# Fitting a minibinder to a DUF3788 family protein

The target, a DUF3788 family protein from Chloroflexota, posed a mixed chemical problem. Its site combined aromatic side chains on strands with loops rich in lysine and glycine. A binder had to cover greasy surfaces while accommodating the charges and exposed backbone beside them.

All structures and outcomes described here are a model's predictions, plausible but never checked by experiment.

Target sequence: MGQPCFFGDKCQMIWVDDFWYSVSGGDSVSEFGCTLKEGFSMAISYFTDKSMQPVAREIESVLGSAFPLWESLVGYLAENYQMDRDLSYGGKNYGWNLWYRKSGKALVSLYPQSGSFVAQVVLGKEQVEKALALELGAKVGGMLRDTPQLHDGKWLFIPVTTEEEVRDVEQLLLLKRRPLKTKPGK

Starting design, a 64-residue minibinder: MKFTFKLKNEREAYRLFYELTKEFPDPDSIQIYVDDNIVIVYLADEFEDTVLEFKDGKLEVYKR

In silico complex, binder last:
Amino acid sequence: MGQPCFFGDKCQMIWVDDFWYSVSGGDSVSEFGCTLKEGFSMAISYFTDKSMQPVAREIESVLGSAFPLWESLVGYLAENYQMDRDLSYGGKNYGWNLWYRKSGKALVSLYPQSGSFVAQVVLGKEQVEKALALELGAKVGGMLRDTPQLHDGKWLFIPVTTEEEVRDVEQLLLLKRRPLKTKPGK
Amino acid sequence: MKFTFKLKNEREAYRLFYELTKEFPDPDSIQIYVDDNIVIVYLADEFEDTVLEFKDGKLEVYKR
């Protein structure tokens, strides 16, 4: 996993020689506190095997009770944005994900999980400032505040299990890209 | 544009990742995956003529 992982309180990152590393700390301080990379990396997607690209029915099955939430966000994207989308394989640490972009510019990536999904939203510094003024739910608002600022922004990996969290993701997307206008006469 | 780099180890992969985020500060213009010693990079279409080279820990970016 090349970016910091802030999926709850599951990892810490340190800056060493211009690199971010996952750490597992004991009582003592170490300048290079990386111990077990596999222990700090999470497969974000349920589907981690490059040779086994999932089909829609498999994604639905894995999502289970989260499928209506997934459909809500996918529908929102289809109705409000004209985006290209593909299943993309991000390596064993990311897995298969649904990547939304326009002219190669990313909007959001969706990672299926068992009974849930993760929405990856990356916000630049100015967008973070605007997002902090939004009335976001406790989880997404907390993630926004607690995620470290990198050179290119905050990389948010938002677990979605509620309708409120779907709405929070939608609000963040508005900061990244304006929705399409509604067609006249429709 | 998709690029795939196979580096000698994971440390070099993370070094490339860092250099990419410095060179492409608009996070929407680049998607990066690090899979052990492999780095997969997608650039926005505006960079269709871009060449990326990573040598001796240094990223070089130029147009064809």

## 1. Q31L

The Q31L edit seemed to do little for predicted binding and was not kept. On the binder's second strand, Gln31 rested against the target's Trp99, and leucine did the same. That contact apparently tolerated either an amide or a hydrocarbon.

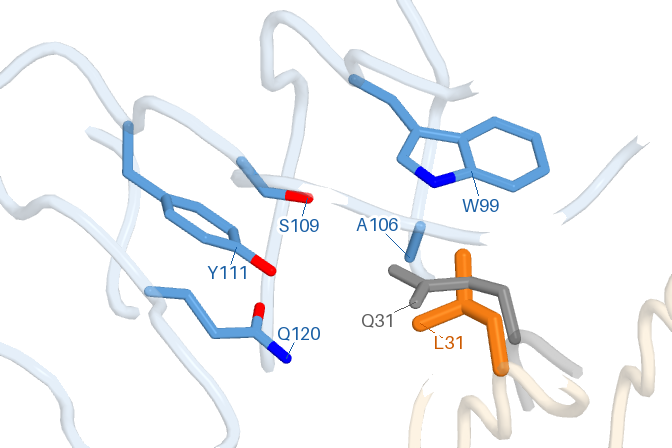
Q31L near target Trp99, Ser109 and Gln120, with the old side chain gray, the new one orange and target residues blue. These views use one predicted model apiece and draw its polar contacts as dashes; the description keeps to bonds found in a majority of the models.

## 2. D28K

D28K was predicted to weaken binding and was dropped. The binder's loop residue Asp28 had touched target Lys105, formed a salt bridge with Lys176 and made a backbone hydrogen bond with Ala106. With lysine, the model found no reliable placement. Losing an acid between two target lysines was a plausible cause.

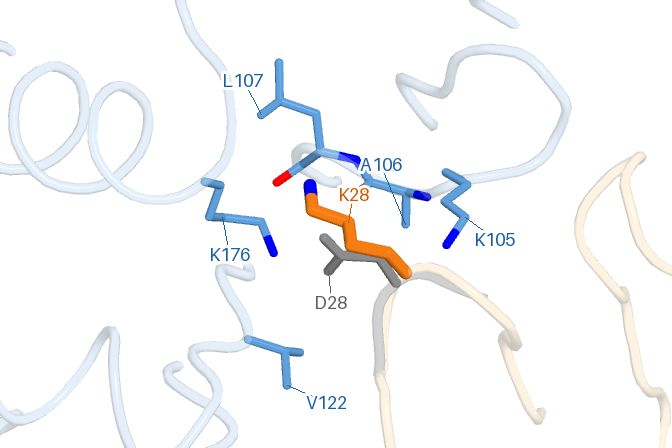
D28K laid onto the earlier design's pose, near target Lys105, Ala106 and Lys176.

## 3. Y18K

Relative to the best design so far, Y18K left modelled complex formation about the same, so tyrosine stayed. In the binder's first helix, Tyr18 lay against target Trp15 and His151 and hydrogen-bonded to the histidine. Lysine instead made a salt bridge with the target's Asp18, perhaps an even trade.

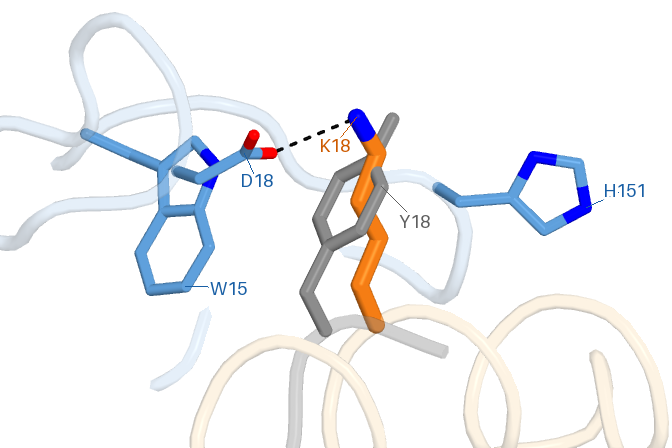
Y18K with target Trp15, Asp18 and His151.

## 4. P27A

Predicted binding went down with P27A, which was discarded. The binder's Pro27 had nestled against target Val122 and Asp152, while the alanine variant's position was uncertain. Proline offers more nonpolar surface and restricts the backbone, and either property could have mattered in this loop.

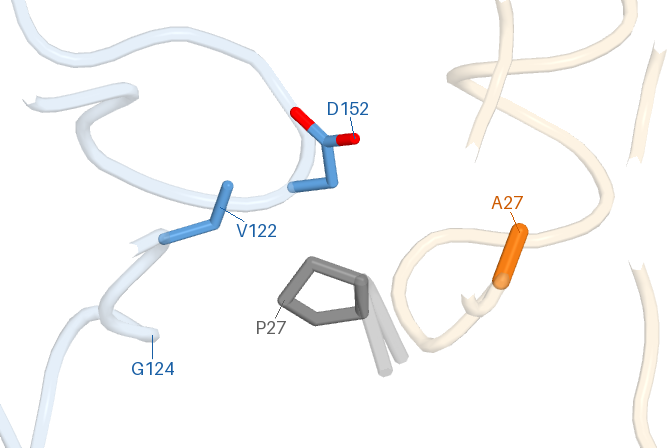
P27A laid onto the earlier design's pose, near target Val122, Gly124 and Asp152.

## 5. S29Y

The S29Y edit seemed to hurt in the model and was set aside. Ser29, in the same binder loop, had hydrogen-bonded to target Lys105. Tyrosine gave no dependable binding arrangement, possibly because its ring was too bulky for the spot.

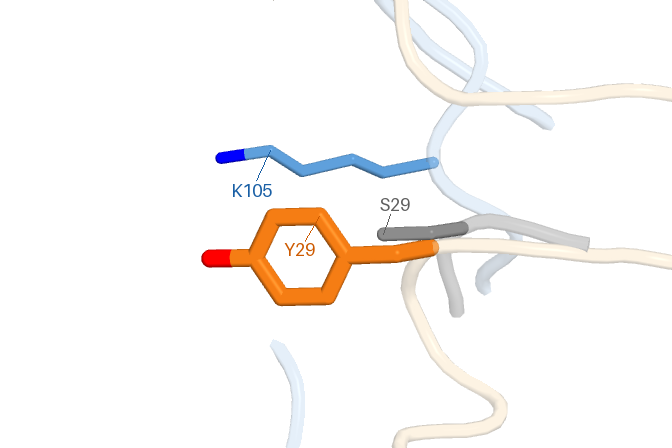
S29Y beside target Lys105.

## 6. R15K

My guess from the model was that R15K left binding about unchanged, and it was not adopted. Neither residue at this position in the binder's first helix touched the target consistently. The pose did shift: binder Glu10 gained a salt bridge with target Lys92, while binder Lys22 and Asp28 lost their packing against His151 and Lys105, respectively.

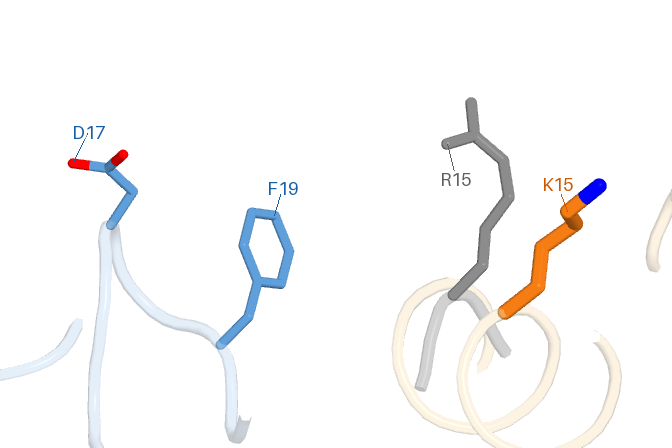
R15K with target Asp17 and Phe19.

## 7. F3N

F3N appeared to favor complex formation in the prediction, and the variant became the best design so far. Neither phenylalanine nor asparagine, on the binder's first strand, made lasting contact with the target. Elsewhere, binder Gln31 gained a hydrogen bond to target Ser109, so the benefit may have been indirect.

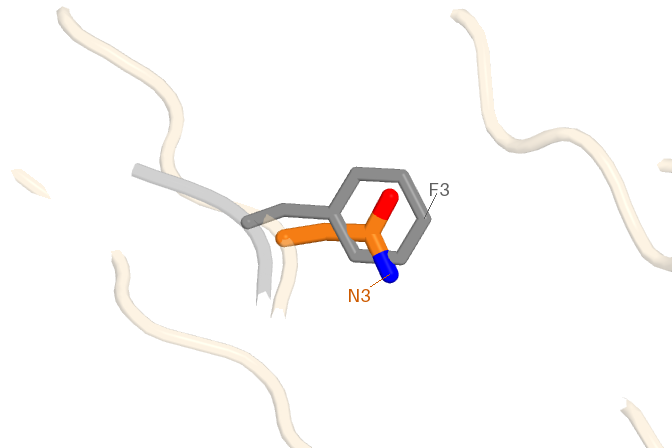
F3N, with no target residue close enough to draw.

## 8. K55E

With K55E, computed binding stayed roughly put, and the edit was left behind. This position on the binder's fourth strand had no stable target contact before or after, which probably explained why reversing its charge mattered so little.

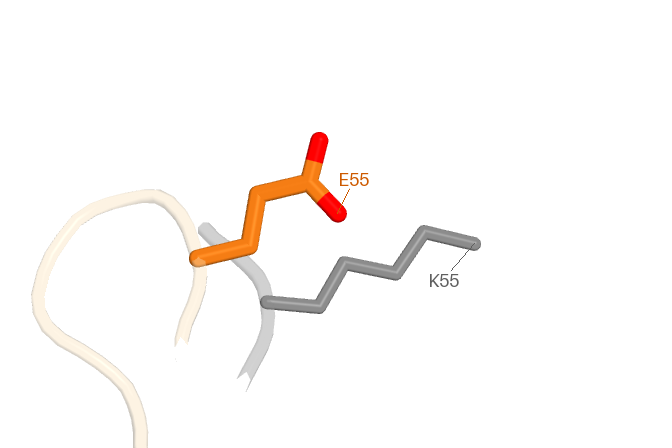
K55E, with no target residue near enough to show.

## 9. F17L

The F17L edit seemed to hurt predicted binding, so phenylalanine remained. From the binder's first helix, Phe17 packed against target Leu150 and Trp155. Leucine met target Pro4 instead, in a shifted pose.

Binder Thr21 gained a backbone hydrogen bond with His151, but Lys22 and Asp28 lost packing contacts and Gln31 lost its bond to Ser109. The broad aromatic ring probably suited this hydrophobic patch better than a branched chain.

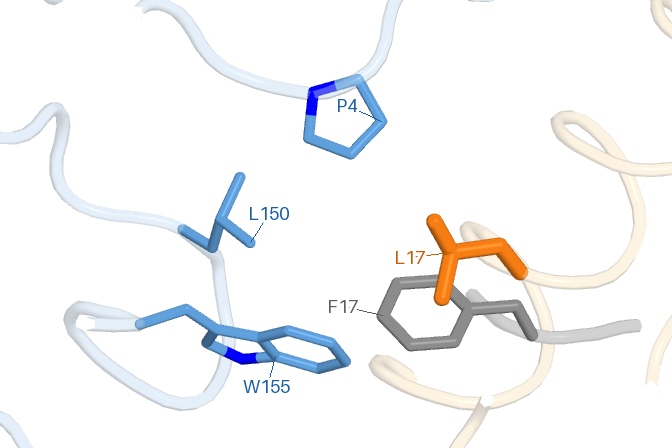
F17L with target Pro4, Leu150 and Trp155.

## 10. F47Y

F47Y was expected to strengthen binding and joined F3N in the best design so far. It added a hydroxyl to a ring in a binder loop, yet neither version engaged the target steadily. The contacts did not explain the gain.

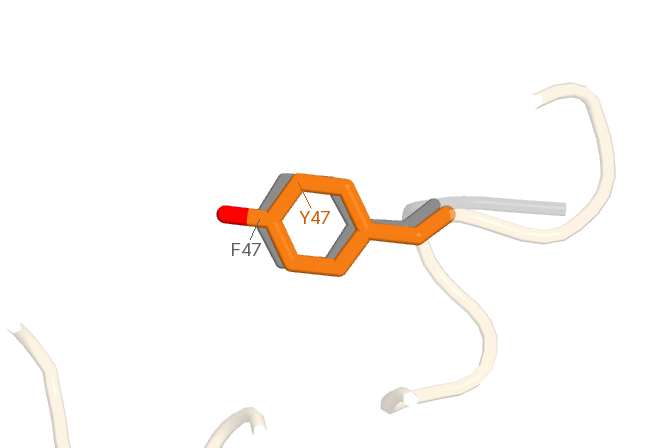
F47Y, with no target residue within drawing range.

## 11. Y33L

Compared with the best design so far, Y33L disfavored the modelled complex and was dropped. On the binder's second strand, Tyr33 lay against target Gly90 and Tyr94 and hydrogen-bonded to Ser88 and Asn97. Leucine kept the packing but, lacking a hydroxyl, lost both bonds, the likely cost.

Binder Asp36 also exchanged its hydrogen bond to Asn93 for packing against Lys92, and Gln31 gained a hydrogen bond to Trp99.

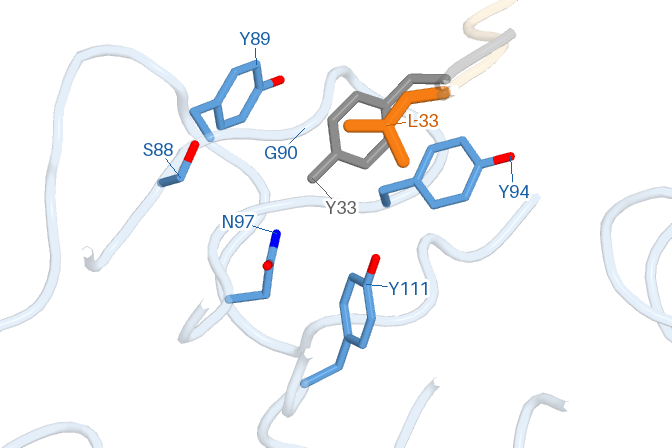
Y33L among target Ser88, Gly90, Tyr94 and Asn97.

## 12. D45G

Predicted binding fell sharply with D45G, which was not kept. The binder's loop residue Asp45 sat against target Ser103, their backbones joined by a hydrogen bond. Glycine only grazed Ser103 and Gly104, and binder Gln31 lost its bond to Ser109. Although glycine can make the same backbone bond, the aspartate side chain may have helped position it.

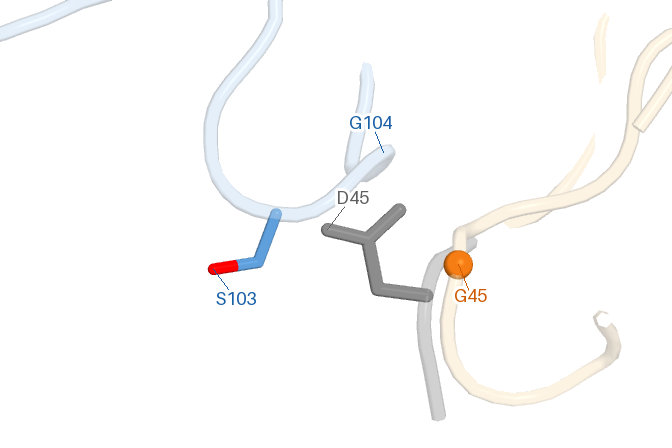
D45G beside target Ser103 and Gly104.

## 13. D45S

The D45S edit seemed to hurt badly in the model and was discarded too. In place of Asp45's contacts with target Ser103, there was no trustworthy pose. Since serine fared poorly as well, glycine's flexibility was unlikely to be the whole story. Aspartate's charge or shape probably mattered.

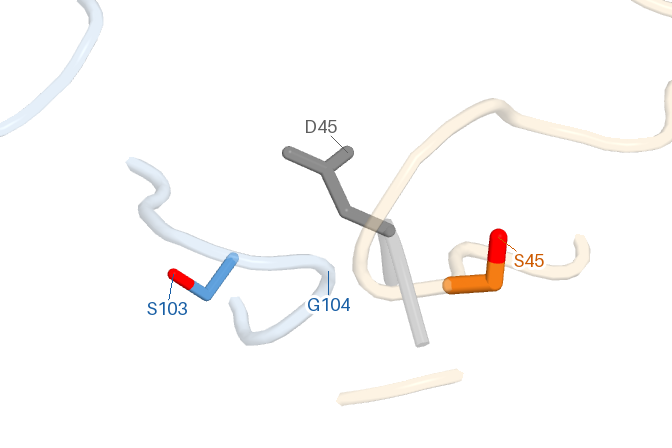
D45S beside target Ser103 and Gly104.

## 14. D36G

My reading of the prediction was that D36G weakened binding, so aspartate stayed. From a binder loop, Asp36 made a salt bridge with target Lys92 and a hydrogen bond with Asn93. Glycine merely brushed Asn93, suggesting that the carboxylate had been useful against this polar target loop.

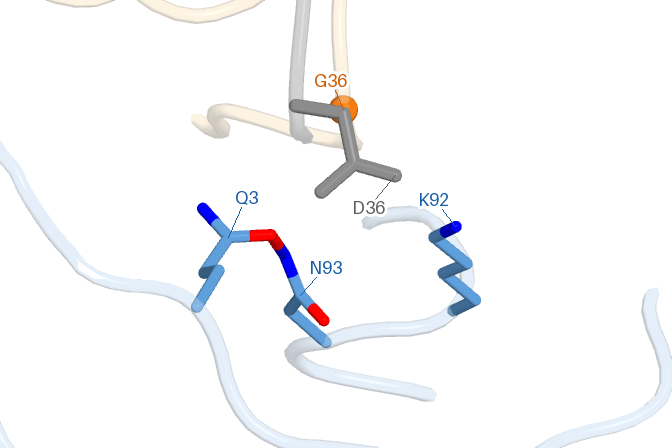
D36G with target Lys92 and Asn93.

## 15. A44Q

Relative to the best design so far, A44Q strongly disfavored predicted complex formation and was set aside. Both alanine and glutamine in this binder loop touched target Gly104 and Lys105. However, binder Ser29 and Gln31 lost their respective hydrogen bonds to Lys105 and Ser109. The longer side chain may have disturbed a close fit.

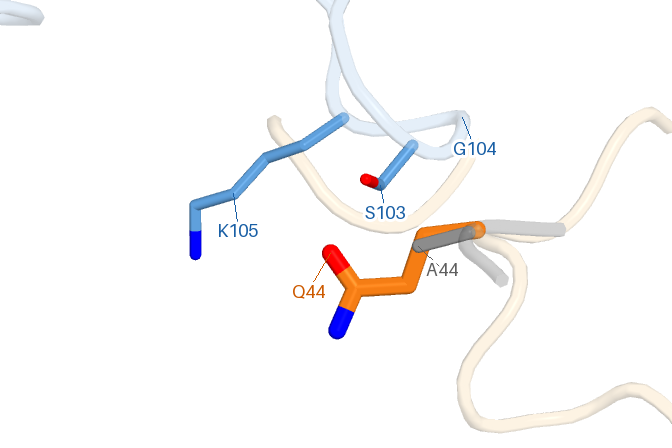
A44Q against target Ser103, Gly104 and Lys105.

## 16. D28L

Computed binding dropped steeply with D28L, and it was not adopted. Binder Asp28 had held a backbone hydrogen bond with target Ala106 and a salt bridge with Lys176, whereas the leucine variant could not be placed with any certainty. With neutral and positive replacements both unfavorable, the negative charge itself looked important.

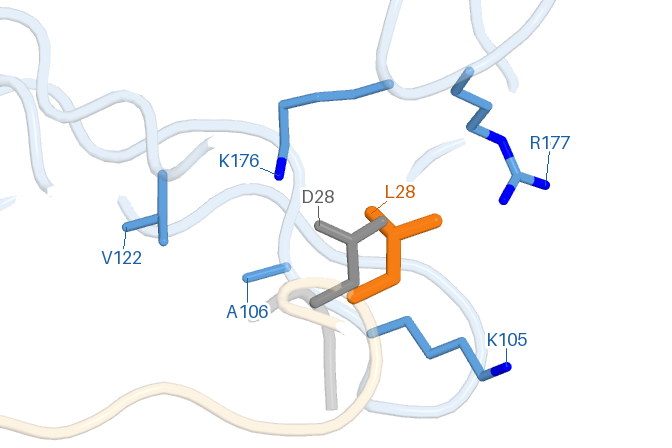
D28L near target Lys105, Ala106 and Lys176.

## 17. I30L

The I30L edit seemed to help predicted binding greatly and was carried forward. On the binder's second strand, Ile30 had no persistent target contact, and leucine only skimmed target Ala106, Asp152 and Trp155.

Binder Pro27 traded Asp152 for Leu123, Ser29 lost its hydrogen bond to Lys105, and Ala44 lost contact with Gly104. Moving the side chain's branch point may have reseated the neighboring loop, but such light contacts did not account for so large a gain.

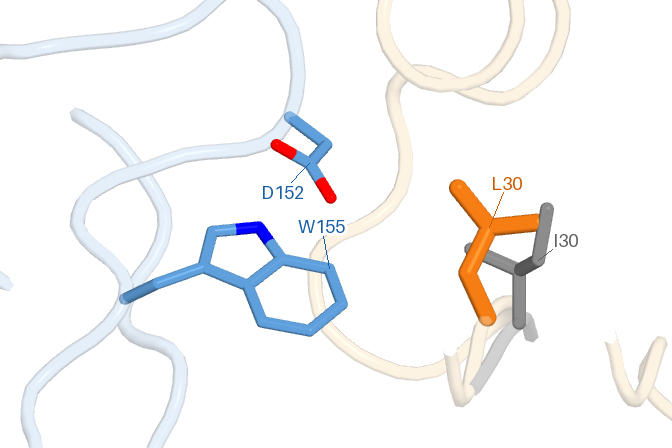
I30L with target Asp152 and Trp155.

## What this target wants from a binder

The overall best design carried F3N, I30L and F47Y. It was predicted to bind far better than the start, with a confidently modelled interface.

Final design: MKNTFKLKNEREAYRLFYELTKEFPDPDSLQIYVDDNIVIVYLADEYEDTVLEFKDGKLEVYKR

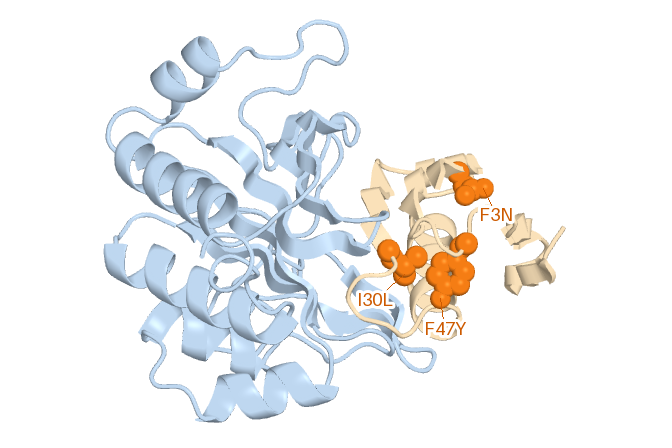
The final complex, with the target pale blue, the binder pale orange and side chains that differ from the start as orange spheres.

The predictions favored aspartates at binder positions 28, 36 and 45, facing the target's lysine-bearing regions. In the final model, Asp28 paired with target Lys105 and kept its backbone bond to Ala106, Asp36 paired with Lys37 and bonded to Asn93, and Asp45 held the backbone of Ser103.

They also favored an aromatic ring at binder position 17 against target Leu150 and Trp155, and tyrosine at 33 to reach Ser88 and Asn97. Proline suited position 27 beside target Val122, and small side chains suited 29 and 44 near Lys105. Leucine at 30, asparagine at 3 and tyrosine at 47 were preferred despite little or no direct contact, while positions 15, 18, 31 and 55 tolerated the one replacement each received.

The model argued against removing those aspartates, swapping Phe17 or Tyr33 for leucine, trimming Pro27 to alanine, or adding bulk beside the target's Lys105.